Target, a Flavobacterium histidine kinase (possibly a single domain): MEQPNIEYFEKLSNNNVSFKQKLIDIVKYEFPLELSDYESLIKNDKLKEASEIVHKLKHKIGVLGMTNSYVLAETFEHSLRDGGTENQAEFESVLVTVKVFIDQL

Starting design, an 89-residue minibinder: GPLTLAEAFAALFNHVQPVFDRLLDEAAALIAKTDDPAEKERIRQAKAAEFAKYAKAQAEKSGIPPKNKDEVVDFLLWLFSRYAAHPDQ

In silico complex, binder last:
Amino acid sequence: MEQPNIEYFEKLSNNNVSFKQKLIDIVKYEFPLELSDYESLIKNDKLKEASEIVHKLKHKIGVLGMTNSYVLAETFEHSLRDGGTENQAEFESVLVTVKVFIDQL
Amino acid sequence: GPLTLAEAFAALFNHVQPVFDRLLDEAAALIAKTDDPAEKERIRQAKAAEFAKYAKAQAEKSGIPPKNKDEVVDFLLWLFSRYAAHPDQ
Repeated sequence: MEQPNIEYFEKLSNNNVSFKQKLIDIVKYEFPLELSDYESLIKNDKLKEASEIVHKLKHKIGVLGMTNSYVLAETFEHSLRDGGTENQAEFESVLVTVKVFIDQL
Repeated sequence: GPLTLAEAFAALFNHVQPVFDRLLDEAAALIAKTDDPAEKERIRQAKAAEFAKYAKAQAEKSGIPPKNKDEVVDFLLWLFSRYAAHPDQ
């Protein structure tokens, strides 16, 4: 299972501690809300709306340096727009990995 | 060897960061002057559009392969939008 890479945060922030801390705070605040929205939308079969939330989650996956999971999320996002759920189980496994990482920040 | 997507993003972000920071400060100052959510969103969109124009121009100059430019710019705009939505002073 691909894991978040904290060193990617360091490159992204250019060693600016204040910028890095704010990005971490934003991700910690937004991710649980987006995860909850995703779960509700999927449960209610609102696939197009779910694709918009997956788009947001995809970028957070990307900022964590999970490049393979980013591509997986992009494929799932497009599937949702087309009315499908290809790779849903795999994508949700990525979300569990991300949740564990964010909870330990 | 060619730069990875992550390396291309980091290099371009470091280059554009002064403009990124300035436009966020300007957005925060304008947002602080209103309680109207629609006006706050209008300000965020206007500053995002200004940053988008600058970021796209810098990406064109950057030597980043064409296939990666759109994704790098999209990620920069996403990042701007997140920071603009959280204008802690």

The site is mostly helical. The binder's first helix lies against target Y8, L12 and F19, while its third helix and the following loop run from target Y70 past H59 to I26 and E30. All structures and binding outcomes here are computed predictions, not measurements. Each step makes one replacement in the reference, the best binder so far, which is initially the starting design.

Problem: What does E71->L do to binding?

Solution: It greatly impairs predicted binding. In the third helix, binder E71 rests against target Y70 and hydrogen-bonds to it. Leucine cannot make that bond, which may matter, but the variant has no reliable bound structure to inspect.

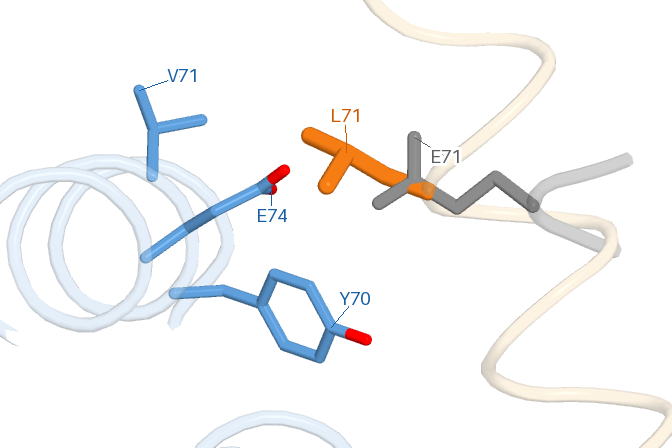
E71->L, with the old side chain in gray, the new one in orange, and target Y70, V71 and E74 in blue. Dashes in these pictures mark polar contacts in a single prediction; some don't hold up in repeat predictions, and the text doesn't count them.

Problem: Is complex formation favored or disfavored by H86->R?

Solution: Strongly disfavored, in the prediction. From the binder's last loop, H86 nestles against target I26, Y29 and E30 and hydrogen-bonds to E30. The variant cannot be placed with confidence, so a need for the compact ring is only an inference.

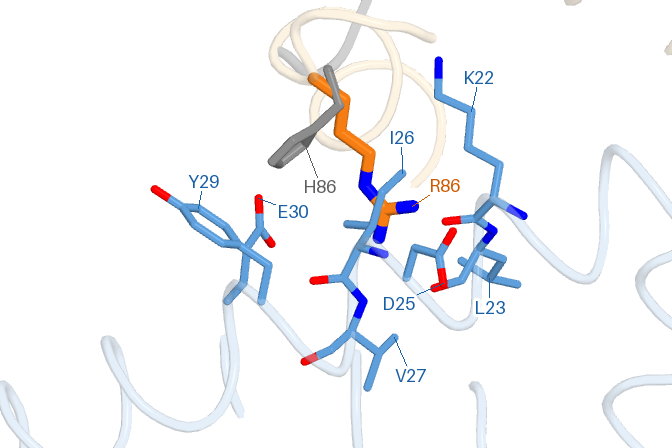
H86->R overlaid on the reference pose, near target K22, I26, Y29 and E30.

Problem: Should I expect Y83->I to leave binding intact, or change it?

Solution: Expect a large change for the worse. In the third helix, binder Y83 fits among target F19, K22, L23 and I26 and hydrogen-bonds to the backbone of F19 and L23. Isoleucine, shorter and without a hydroxyl, touches only F19, and new contacts elsewhere apparently cannot compensate.

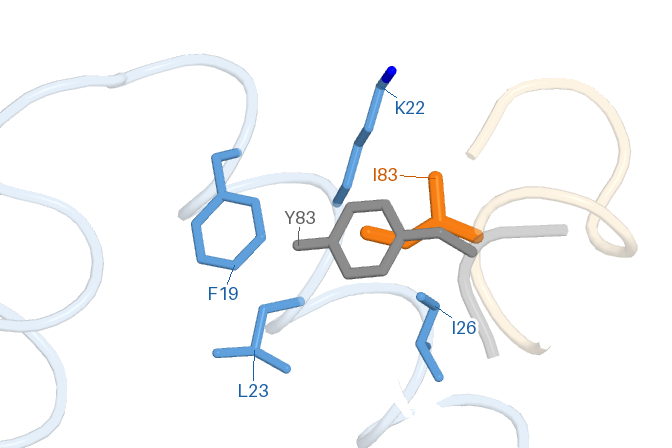
Y83->I beside target F19, K22, L23 and I26.

Problem: How would you describe the impact of A6->Y?

Solution: Negligible, by the prediction. Binder A6, in the first helix, touches target Y8. Tyrosine also reaches target K11 without evident benefit, and the reference stands.

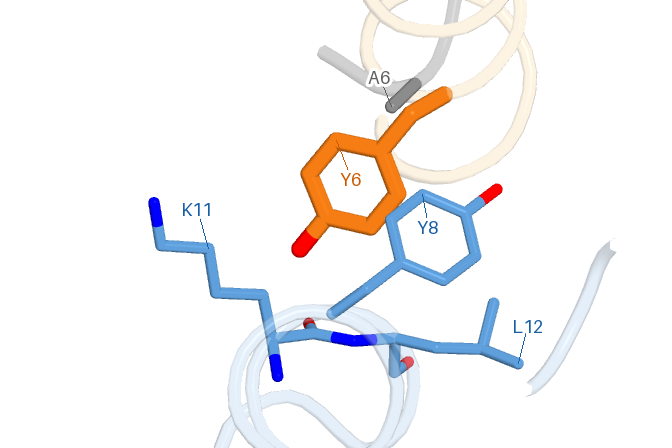
A6->Y with target Y8, K11 and L12.

Problem: A6->H: keep or toss?

Solution: Keep; predicted binding improves, and this becomes the reference. Histidine retains the contact with target Y8, adds a backbone hydrogen bond to it, and reaches target G62, T67 and Y70. Since the larger tyrosine gains nothing, where the ring sits probably matters more than bulk.

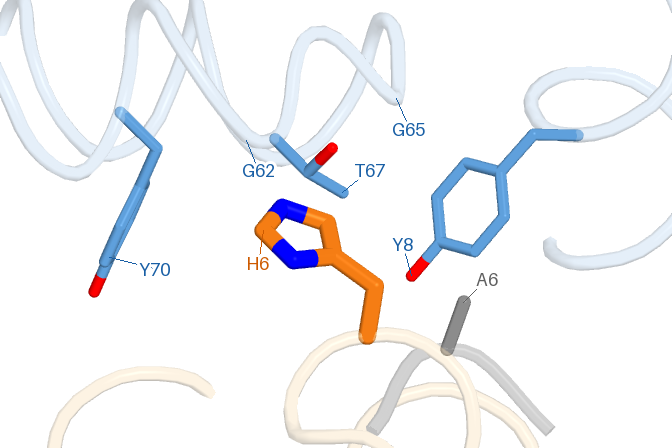
A6->H among target Y8, G62, T67 and Y70.

Problem: What does Q17->R do to binding?

Solution: It enhances modelled binding and joins H6 in the reference. Binder Q17, in the first helix, only grazes target N14 and F19, whereas arginine's long side chain lies against F19. Binder A10 also gains a backbone hydrogen bond to target Y8, so the helix may sit more snugly.

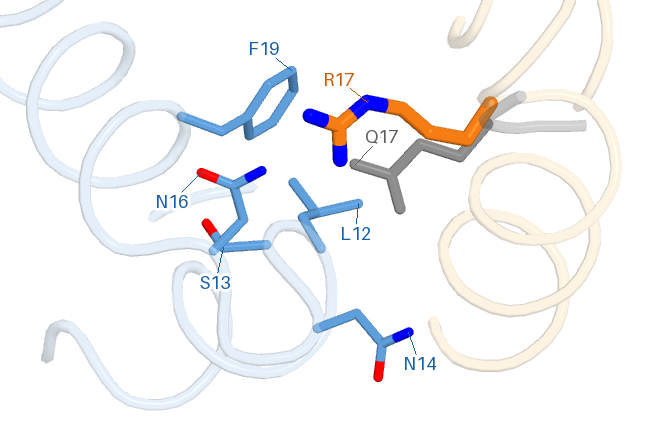
Q17->R near target L12, N14 and F19.

Problem: Does Y83->Q favor or disfavor complex formation?

Solution: It strongly disfavors the modelled complex. Glutamine keeps the hydrogen bond to the backbone of target F19, but loses the one to L23 and the packing against K22, L23 and I26. As isoleucine also fares badly, this spot seems to need ring and hydroxyl together.

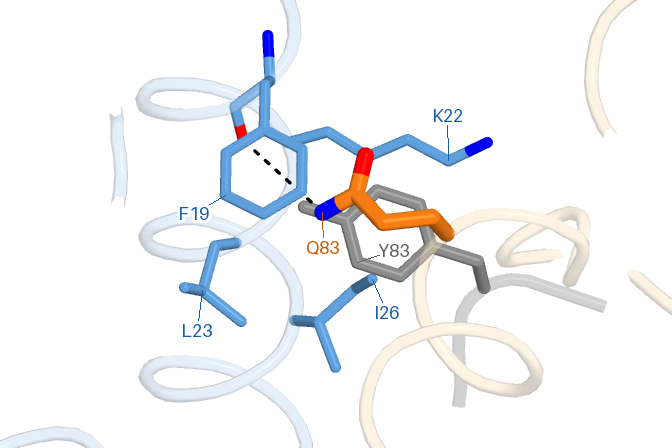
Y83->Q with target F19, K22, L23 and I26.

Problem: Should I expect L5->N to change binding?

Solution: Yes, expect it to worsen. Binder L5 merely brushes target Y70, and asparagine makes no lasting contact. However, binder H6 loses target G62 and Y70, and binder F9 also loses Y70, suggesting that the leucine helps position its neighbors.

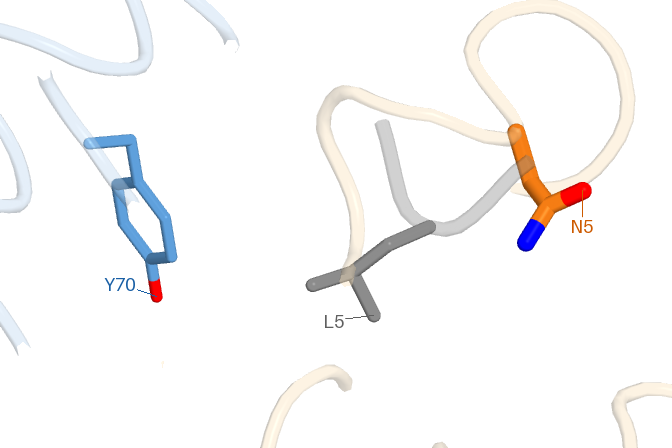
L5->N near target Y70.

Problem: What is the impact of A10->R?

Solution: Strongly negative, as computed. Binder A10 sits against target Y8, while arginine leans on target K11 and L12 and gives up the backbone hydrogen bond to Y8. Binder F13 and N14 lose contacts too, so a long side chain probably displaces this stretch of helix.

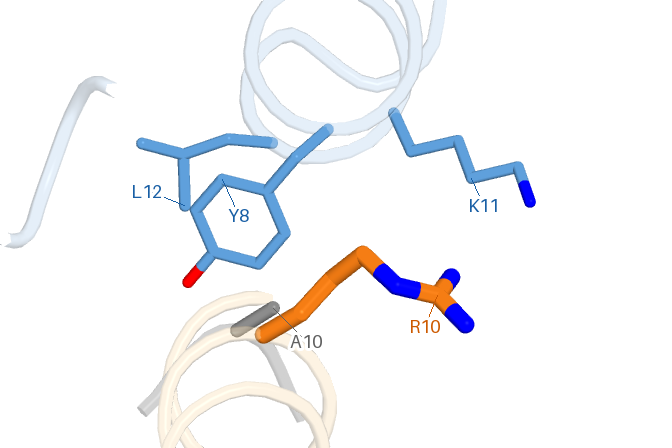
A10->R beside target Y8, K11 and L12.

Problem: H6->S: keep or toss?

Solution: Toss; predicted binding worsens. Serine hardly reaches target Y8 and loses histidine's contacts with target G62, T67 and Y70. It appears too small to span this patch.

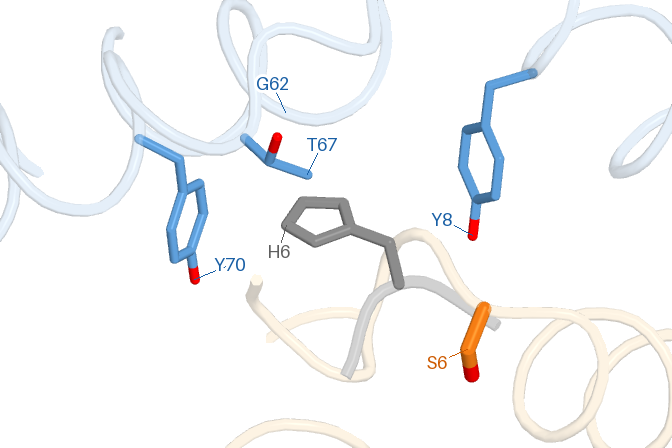
H6->S with target Y8, G62, T67 and Y70.

Problem: What does D74->T do to binding?

Solution: It sharply impairs computed binding. In the third helix, binder D74 hydrogen-bonds to target H55 and H59, while threonine only skims H59. A carboxylate can bridge the histidines in a way that a lone hydroxyl probably cannot.

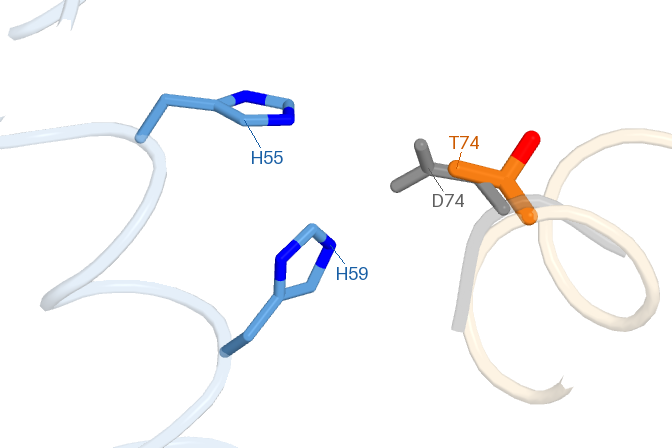
D74->T beside target H55 and H59.

Problem: Is complex formation favored or disfavored by binder N14->V?

Solution: Neither, in the prediction, so the reference stays. Asparagine hydrogen-bonds to the backbone of target K11, whereas valine rests against the target's own N14. The exchange seems roughly even.

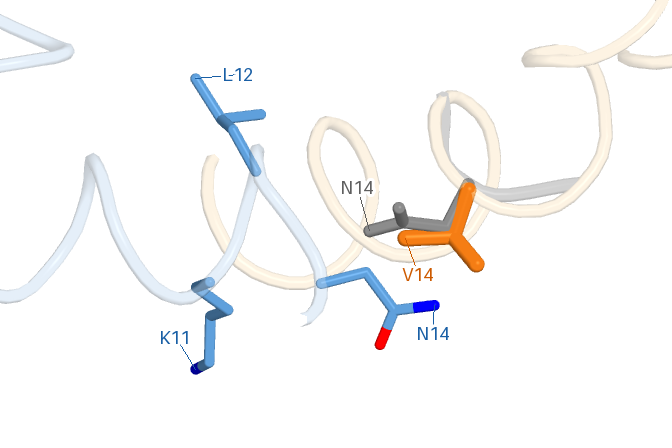
Binder N14->V with target K11, L12 and N14.

Problem: Should I expect P87->G to leave binding intact, or change it?

Solution: Expect it to remain about intact, with no new reference. Both residues make only glancing contact with target K22, and proline's rigidity appears dispensable at this point in the binder's loop.

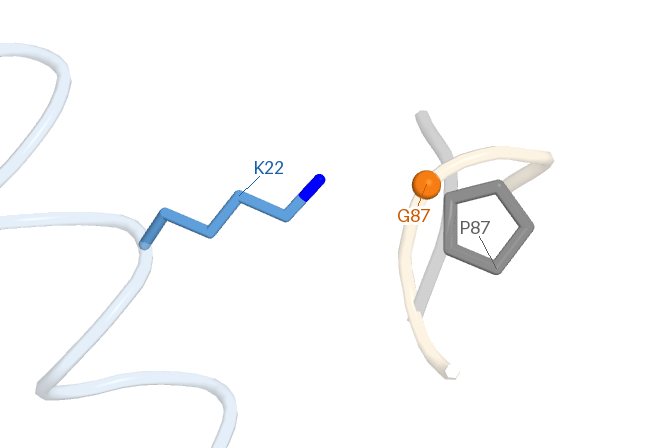
P87->G near target K22.

Problem: How would you describe the impact of H86->L?

Solution: Strongly negative, by the prediction. Leucine touches target K22 and I26 but loses Y29, E30 and the hydrogen bonds that histidine makes. With arginine also faring badly, the position seems to call for histidine's combination of shape and polarity.

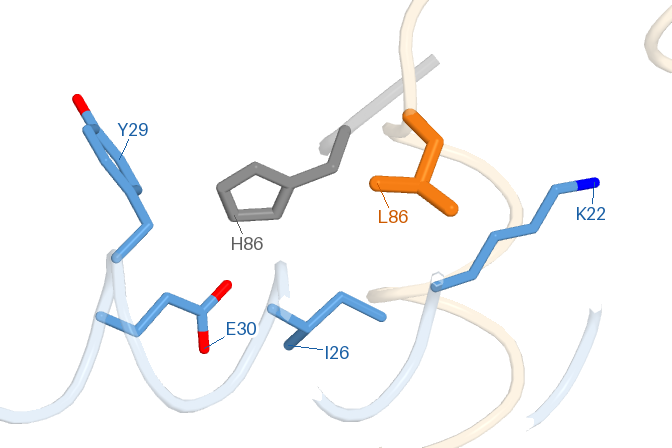
H86->L among target K22, I26, Y29 and E30.

Problem: F13->L: keep or toss?

Solution: Either, as predicted binding is about the same; the reference retains F13. Both side chains reach from the first helix to target L12 and F19, so a nonpolar group seems sufficient without an aromatic ring.

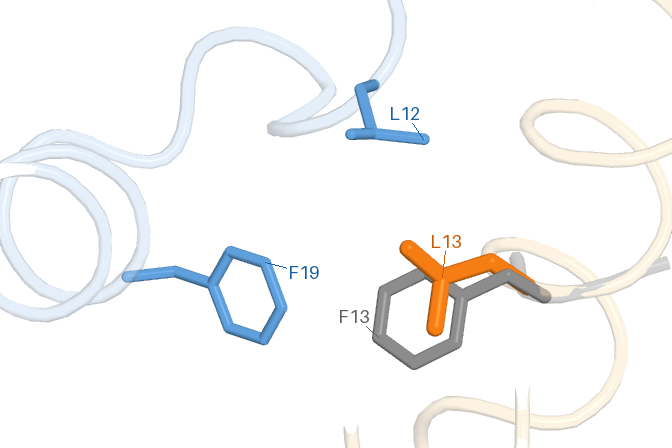
F13->L beside target L12 and F19.

Problem: What does L79->K do to binding?

Solution: It severely impairs modelled binding, leaving no dependable bound arrangement. In the reference, binder L79 only brushes target L23, which does not explain so large a loss. Placing a charge in nonpolar surroundings is a plausible cause.

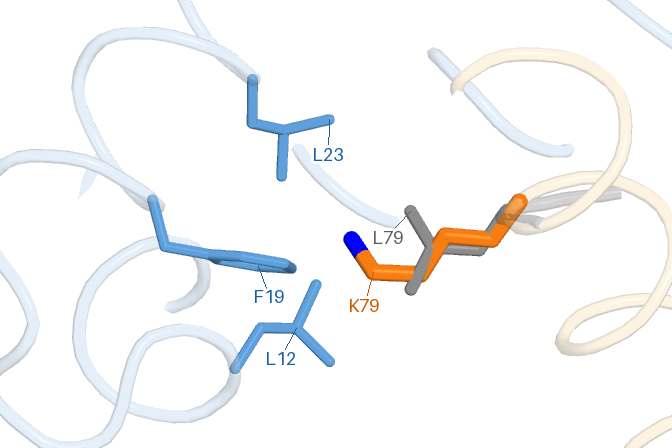
L79->K overlaid on the reference pose, near target L12, F19 and L23.

Problem: Is complex formation favored or disfavored by F9->K?

Solution: Favored, as computed, and K9 joins H6 and R17 in the reference. Lysine swaps phenylalanine's packing against target Y70 for a hydrogen bond to it. Binder E71 regains its packing on Y70, while binder H6 loses target G62 and Y70. The tyrosine's hydroxyl may make a polar partner the better match.

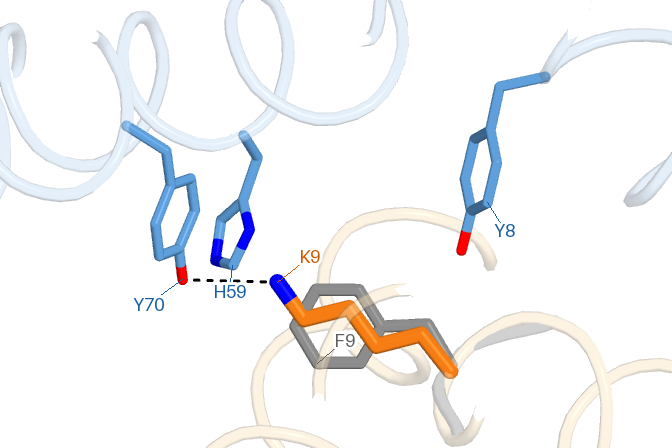
F9->K with target Y8, H59 and Y70.

Problem: Should I expect E71->H to change binding?

Solution: Expect little change; the reference keeps E71. Here the glutamate contacts target Y70 and forms a salt bridge with target K58, but lies near the like-charged target E74. Histidine gives up those contacts and hydrogen-bonds to E74. Given leucine's result in the starting design, polarity may matter more than charge.

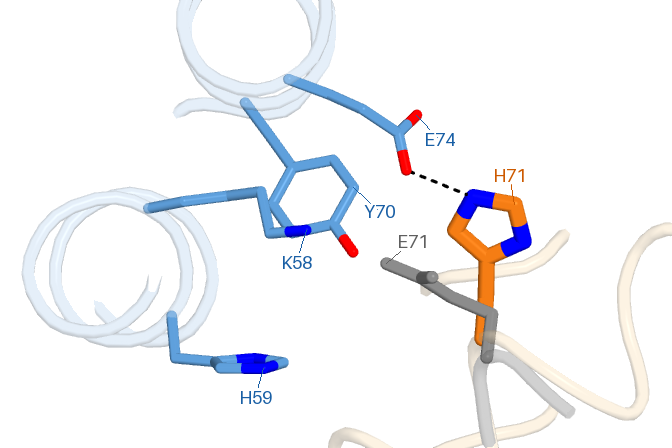
E71->H among target K58, H59, Y70 and E74.

Problem: What is the impact of Q89->I?

Solution: Negligible in the prediction, so it is not carried forward. The binder's terminal glutamine scarcely meets target K22, while isoleucine lies against target K22 and D25. Added contact at a presumably mobile chain end seems to count for little.

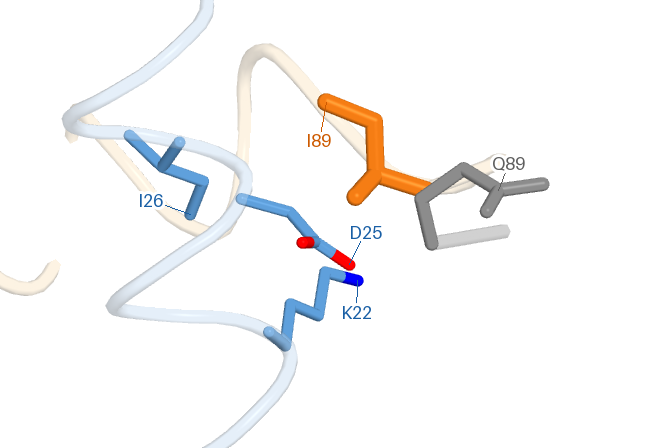
Q89->I near target K22, D25 and I26.

The best design of the series carries A6->H, F9->K and Q17->R and is predicted to bind far better than the start, with a confidently modelled interface.

Its sequence: GPLTLHEAKAALFNHVRPVFDRLLDEAAALIAKTDDPAEKERIRQAKAAEFAKYAKAQAEKSGIPPKNKDEVVDFLLWLFSRYAAHPDQ

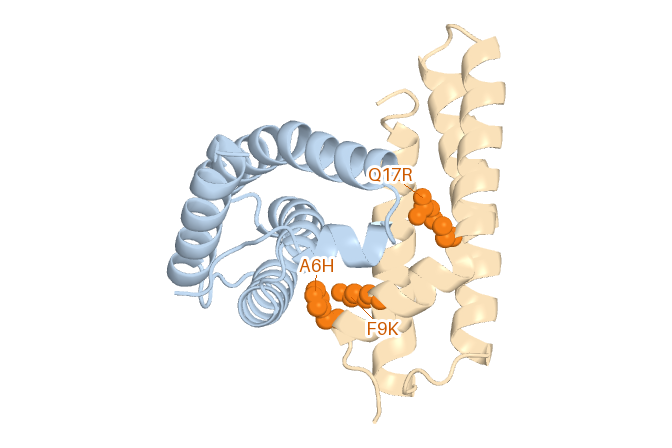
The whole final complex, with the target in pale blue, the binder in pale orange, and side chains that differ from the start as orange spheres.

The predictions favor a binder anchored by its third helix and last loop: aspartate at 74 bridging target H55 and H59, tyrosine at 83 reaching the backbone of target F19 and L23, and histidine at 86 against target I26, Y29 and E30. Position 71 suits a hydrogen-bonding side chain, either glutamate or histidine. Binder F75, W78 and R82 also line the interface, though no step tests them.

On the first helix, they favor leucine at 5, histidine at 6 and a small residue at 10, the latter two against target Y8. Lysine suits position 9 beside target Y70, while a nonpolar residue at 13 and arginine at 17 cover target F19. Binder positions 14, 87 and 89 tolerate the replacements tried. The predictions argue against lysine at 79, arginine at 10, leucine at 71, and any trade that sacrifices the close fit and hydrogen bonds at 74, 83 or 86.